Biochemist: The target is an Hpt domain protein from Lysobacter: MTIHFPELAKLLENDQNKLQRVVWEFYRSSIKDLRRLEQAAAANEWQSVQRLAQRIQIGCLQLGEHDAANAAAGLAHSSAEFFADAYRQSLPQIVQTLDRAEEFVARGIAERNLPPDSAGVDITRH

The starting nanobody is: EVQLVESGGGLVQPGGSLRLSCAASGRTDSLEAMAWFRQAPGQEREFVAGIFLTLRLTLYADSVRGRFTNSRDNSKNTLYLQMNSLRAEDTAVYYCAAQDELDLDNPTSPSAFDYWGQGTLVTVSS

Modelled complex:
Amino acid sequence: MTIHFPELAKLLENDQNKLQRVVWEFYRSSIKDLRRLEQAAAANEWQSVQRLAQRIQIGCLQLGEHDAANAAAGLAHSSAEFFADAYRQSLPQIVQTLDRAEEFVARGIAERNLPPDSAGVDITRH
Amino acid sequence: EVQLVESGGGLVQPGGSLRLSCAASGRTDSLEAMAWFRQAPGQEREFVAGIFLTLRLTLYADSVRGRFTNSRDNSKNTLYLQMNSLRAEDTAVYYCAAQDELDLDNPTSPSAFDYWGQGTLVTVSS
């Protein structure tokens, strides 16, 4: 038995459809923001790095993912001189939350598409 | 925009194999899903197999599970459908399709897909 994102689930009164949508929106937005953050860092656009890290932090807080939120906050305070170290320290916690979000959404899609006694969609992870 | 071009259709005996290809070009970096659909005469298009690009998730219609394998070559923006153990009921025009934004509620519905190829005919005849 796993309860993913328990703080968010309690806030949403265990409405699984709302939970799925919030987690999907977080995941989709955050993987795009992370990619854009890396591009901004490579281009020395440090205001963009800060803004994108803050957006990821807010999303993590909304999910109740406090370790990832703290990691994103650390990244938002980095500068050109310290970015590589900050990124290396912060990325594992952020990726861990993203992996949990991805798994949660994928499982929800699978469960909605598995009929109890007839043919349905076969779920495979690639 | 996005263009999709299918190839690999043809005539094959029952039990045989075919491999379909779908080459995607244009602004493909925003795509969230790619899939194969098929349409037999007098019937509606039906979902066959899909790869969800942001979720690392692959779905199959139950009628093709275990016989068809969906895969993607990331370096060439090409979606493949390996079809083994073909049956007469697999006879259809096969379409490649893509979604800009994943329809979380109805991810395998034809209405969720923004871009469509012209189709390639697969005939399985004994």

Every structure and binding outcome here is computed, not measured.

What does the first swap, F52Y, do, numbering each chain sequentially?

Structural biologist: It ranks about the same, so the start remains the working design. Neither ring at this CDR2 position holds a lasting contact with the target.

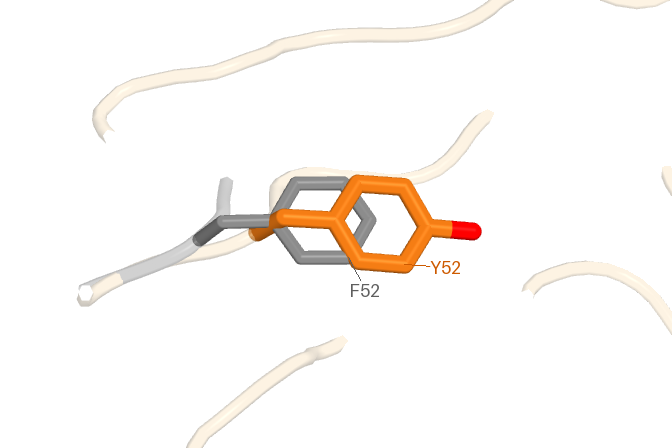
F52Y, old side chain gray and new orange, with no target residue (blue in close-ups) near enough to draw. Throughout, dashed lines are the polar contacts of just the one model drawn; the text goes by what most predictions agree on, which may be fewer bonds.

Biochemist: What about E32D with T54E?

Structural biologist: The pair ranks higher and is kept. In CDR1, the shorter Asp32 preserves the salt bridge to target Arg28 and also meets Trp24. In CDR2, Glu54 retains a backbone hydrogen bond to target Tyr27 and adds a salt bridge to Arg35. Acids plausibly suit this basic patch, though neither swap is tested alone.

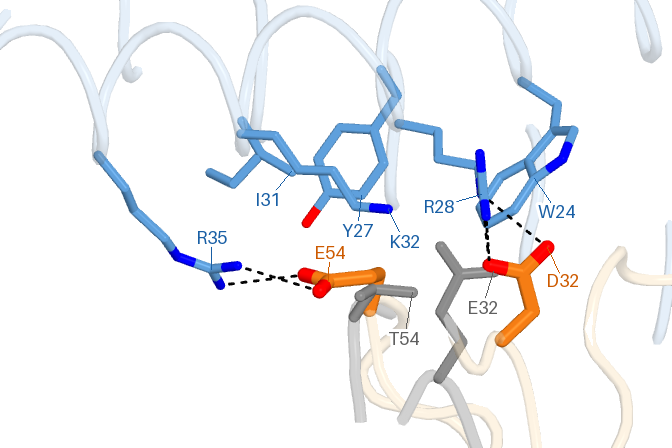
E32D and T54E with target Trp24, Tyr27, Arg28 and Arg35.

Biochemist: And D32G?

Structural biologist: That ranks lower, so Asp32 stays. Glycine has no side chain to meet target Trp24 or pair with Arg28, and the binder's Glu54 also loses its salt bridge. The acid at 32 probably helps anchor this region.

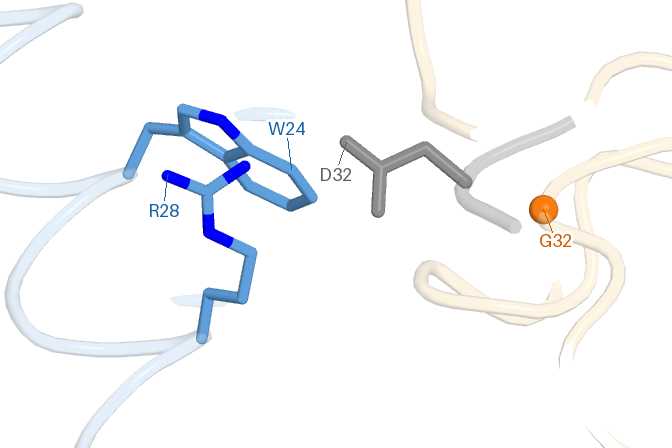
D32G beside target Trp24 and Arg28.

Biochemist: How do D100E and D105Y fare in CDR3?

Structural biologist: They rank higher and join the working design. Position 105 trades a salt bridge with target Arg21 for packing against Asn17 and Arg112, plus a hydrogen bond to Asn17's backbone. Glu100 only grazes target Arg28, where Asp100 makes a backbone hydrogen bond. The ring's broad surface may help, but the gain belongs to the pair.

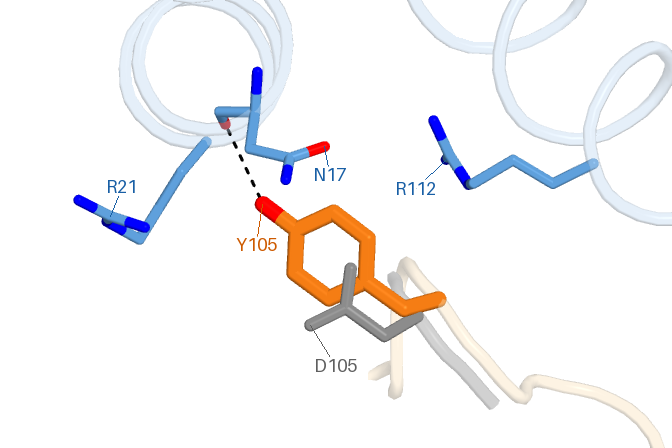
D105Y with target Asn17, Arg21 and Arg112.

Biochemist: What happens with S30R and L55H?

Structural biologist: The design ranks lower, and both are dropped. Binder Leu55 nestles among target Trp24, Tyr27, Glu102 and Val105, whereas the more polar histidine merely brushes Asp122 in a shifted pose. In CDR1, Arg30 loses serine's backbone hydrogen bond to target Arg28 and sits near Arg35. Lost packing and charge repulsion could both contribute.

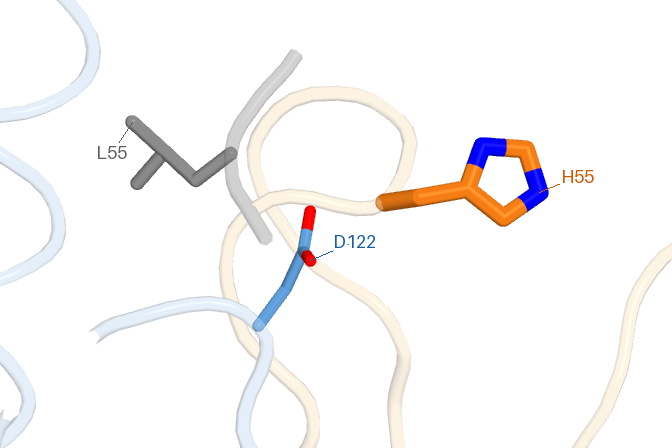
L55H near target Asp122, with the old binder laid onto the new pose.

Biochemist: And R56N with Y105D?

Structural biologist: This round ranks lower, so neither stays. In CDR2, Asn56 hydrogen-bonds to target Glu102 but lacks arginine's packing there and its salt bridge to Asp99. Binder Asp105 regains the bridge to target Arg21 while surrendering tyrosine's contacts. That recovered bridge apparently cannot cover the combined losses.

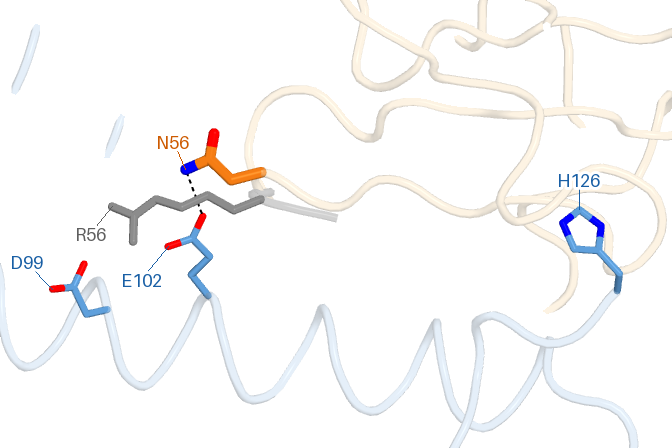
R56N with target Asp99, Glu102 and His126.

Biochemist: What about D29N and L55I?

Structural biologist: The ranking is essentially unchanged, and the working design stands. In CDR1, position 29 loses only a glancing contact with target Lys32. Binder Ile55 keeps target Trp24, Glu102 and Val105, exchanging Tyr27 for Ala106, which suggests this site accepts another aliphatic side chain.

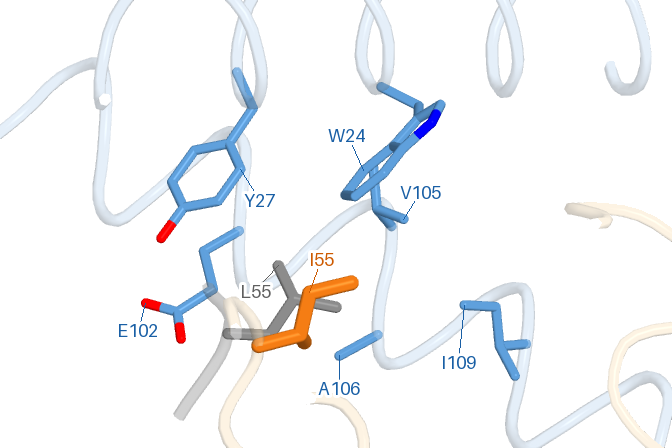
L55I among target Trp24, Tyr27, Glu102, Val105 and Ala106.

Biochemist: How about L59Y with Y105M?

Structural biologist: Together they rank far lower and are discarded. In CDR2, Tyr59 replaces leucine's contact with target Ile123 by packing against Asn113 and Val121 and hydrogen-bonding to Asn113's backbone. Binder Met105 keeps tyrosine's packing partners but loses its hydrogen bond. Binder Leu57 also leaves target Ile109, so bulk at 59 may disturb its neighbours, though either swap could be responsible.

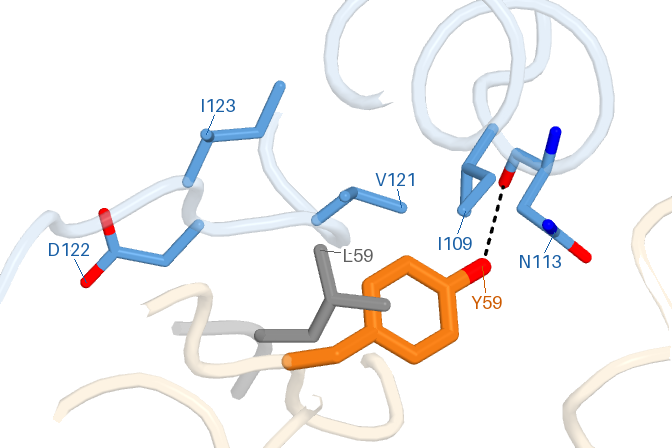
L59Y with target Ile109, Asn113, Val121 and Ile123.

Biochemist: And E100D with L104F?

Structural biologist: Far lower than the working design, so both are dropped. Either acid at 100 only skims target Arg28. In CDR3, Phe104 touches more of the target than leucine, adding Gln20 and Val105, but loses the backbone hydrogen bond to Arg112. Binder Arg56 also loses its backbone hydrogen bond and packing with target Glu102. The larger ring may fit poorly despite its extra contacts.

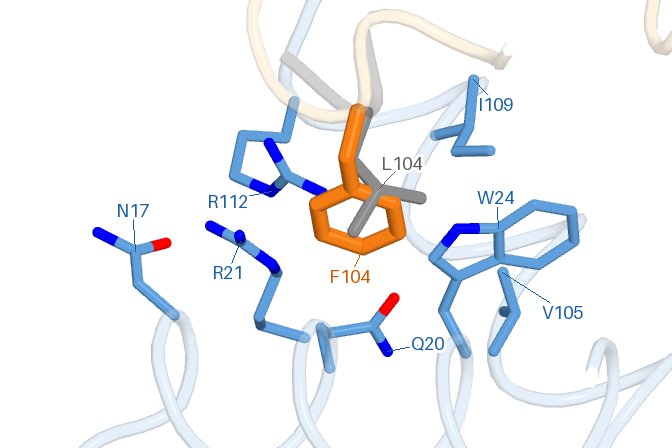
L104F among target Gln20, Arg21, Trp24, Val105, Ile109 and Arg112.

Biochemist: What does L59G do?

Structural biologist: It ranks higher and is carried forward. Glycine gives up leucine's packing against target Ile123, leaving only faint contact there and with Asp122. However, binder Phe52 now meets that isoleucine, while binder Leu57 and Thr58 reach target Arg125 and His126, respectively. Removing the side chain may let CDR2 settle against the target's C-terminal strand.

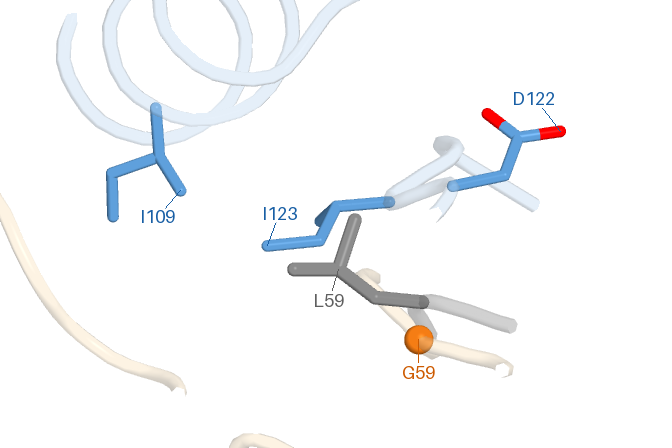
L59G with target Ile109, Asp122 and Ile123.

Biochemist: And A33I in CDR1?

Structural biologist: The swap ranks higher and enters the working design. Neither alanine nor isoleucine steadily touches the target, so direct contacts don't explain it. Binder Phe52 gains target Ile109, and binder Glu54 gains target Trp24, perhaps because the larger side chain supports the neighbouring loop.

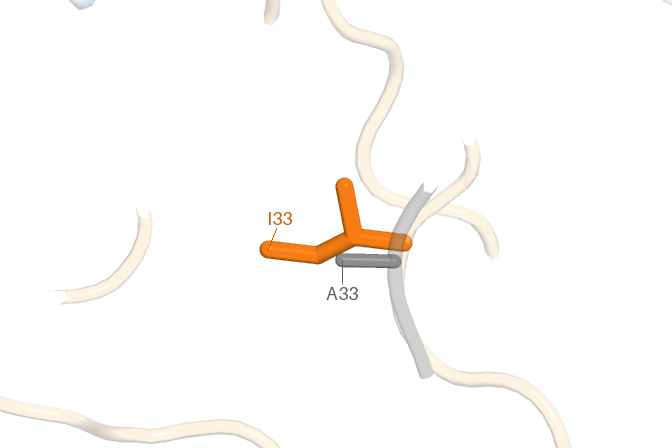
A33I, with no target residue close enough to draw.

Biochemist: What about Y105W?

Structural biologist: It comes out about level, so Tyr105 stays. Tryptophan still lies against target Asn17 and Arg112 but lacks the hydrogen bond to Asn17, suggesting that bond is dispensable when a large ring covers the site.

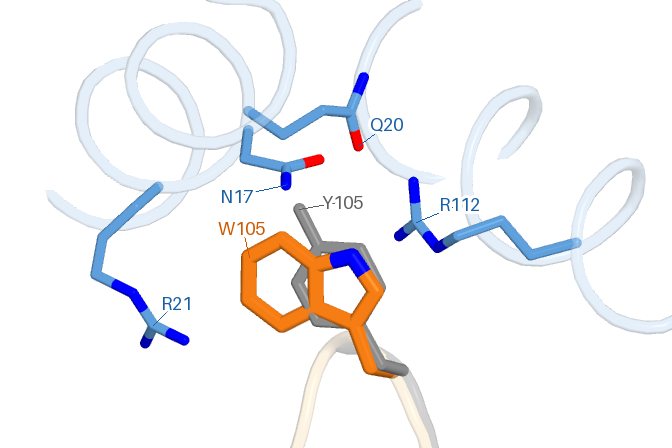
Y105W with target Asn17, Gln20, Arg21 and Arg112.

Biochemist: How does L102A fare?

Structural biologist: Alanine ranks lower, and leucine is retained. This CDR3 leucine rests against target Trp24, which a methyl group scarcely reaches. Binder Glu54 loses that ring too, so reduced hydrophobic burial is a likely cause.

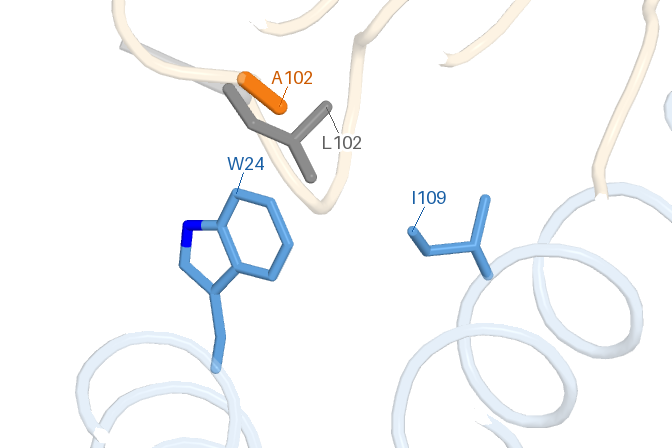
L102A near target Trp24 and Ile109.

Biochemist: And R56S with L57V?

Structural biologist: That combination ranks far lower and is set aside. In the working design, Arg56 engages target Glu102 and His126, while binder Leu57 lies against target Ala106, Ile109, Ile123 and Arg125. The variant adopts a different pose, with Ser56 finding no stable partner and Val57 touching target Lys18. Shortening both probably removes a CDR2 anchor.

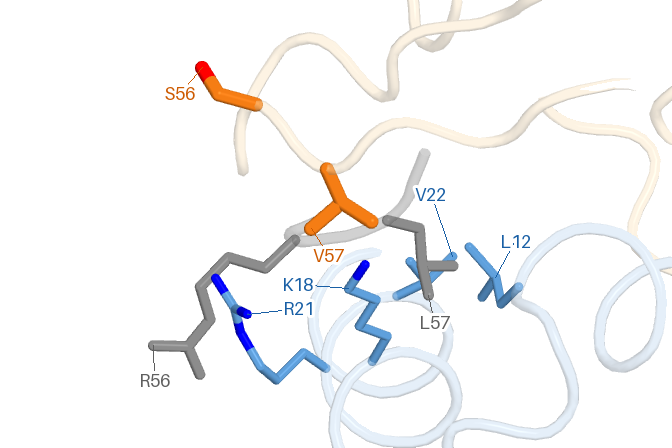
R56S and L57V near target Leu12, Lys18, Arg21 and Val22, with the old binder laid onto the new pose.

Biochemist: What about R56Y?

Structural biologist: It ranks far lower, so Arg56 remains. The prediction cannot place this binder reliably, leaving tyrosine's contacts unknown. A neutral ring cannot reproduce arginine's salt bridge with target Glu102, and lost charge would also fit the asparagine and serine rounds.

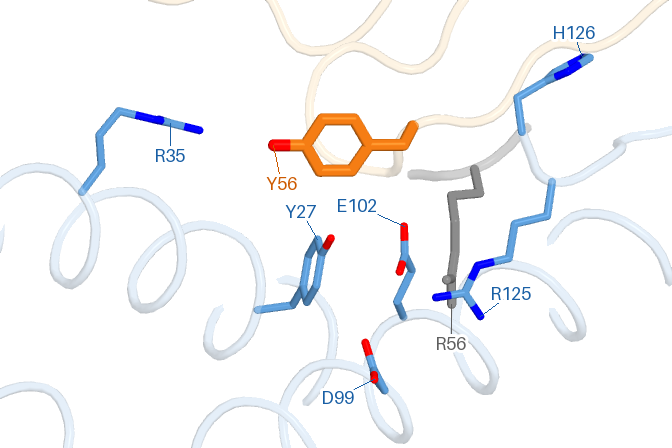
R56Y with target Asp99, Glu102, Arg125 and His126.

Biochemist: Which design is best overall?

Structural biologist: The one carrying E32D, A33I, T54E, L59G, D100E and D105Y. It ranks far higher than the start, with a confidently predicted interface: EVQLVESGGGLVQPGGSLRLSCAASGRTDSLDIMAWFRQAPGQEREFVAGIFLELRLTGYADSVRGRFTNSRDNSKNTLYLQMNSLRAEDTAVYYCAAQEELDLYNPTSPSAFDYWGQGTLVTVSS

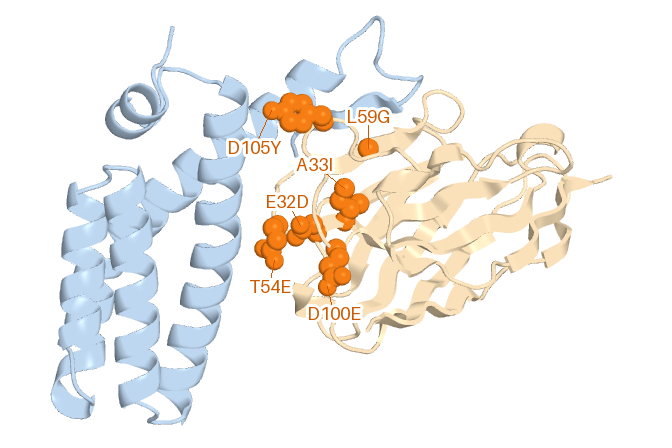
The final complex, target pale blue and binder pale orange, with side chains that differ from the start as orange spheres.

Biochemist: So what does this target want from a binder?

Structural biologist: The predictions favor aliphatic side chains at binder positions 55, 57, 102 and 104, covering the target's helical surface around Trp24, Val105 and Ile109. Around that core they favor complementary charges: binder Asp32, Glu54 and Arg56 facing target Arg28, Arg35 and Glu102, respectively.

In the binder, they also favor an aromatic ring at 105, isoleucine at 33 and glycine at 59, whose neighbours Thr58 and Tyr60 pair backbone to backbone with target Thr124 and Asp122.

Single swaps argue against stripping side chains at binder positions 32 or 102, or putting tyrosine at 56. Paired swaps warn, less certainly, against arginine at 30, histidine at 55, a shorter residue at 57 and bulky rings at 59 or 104.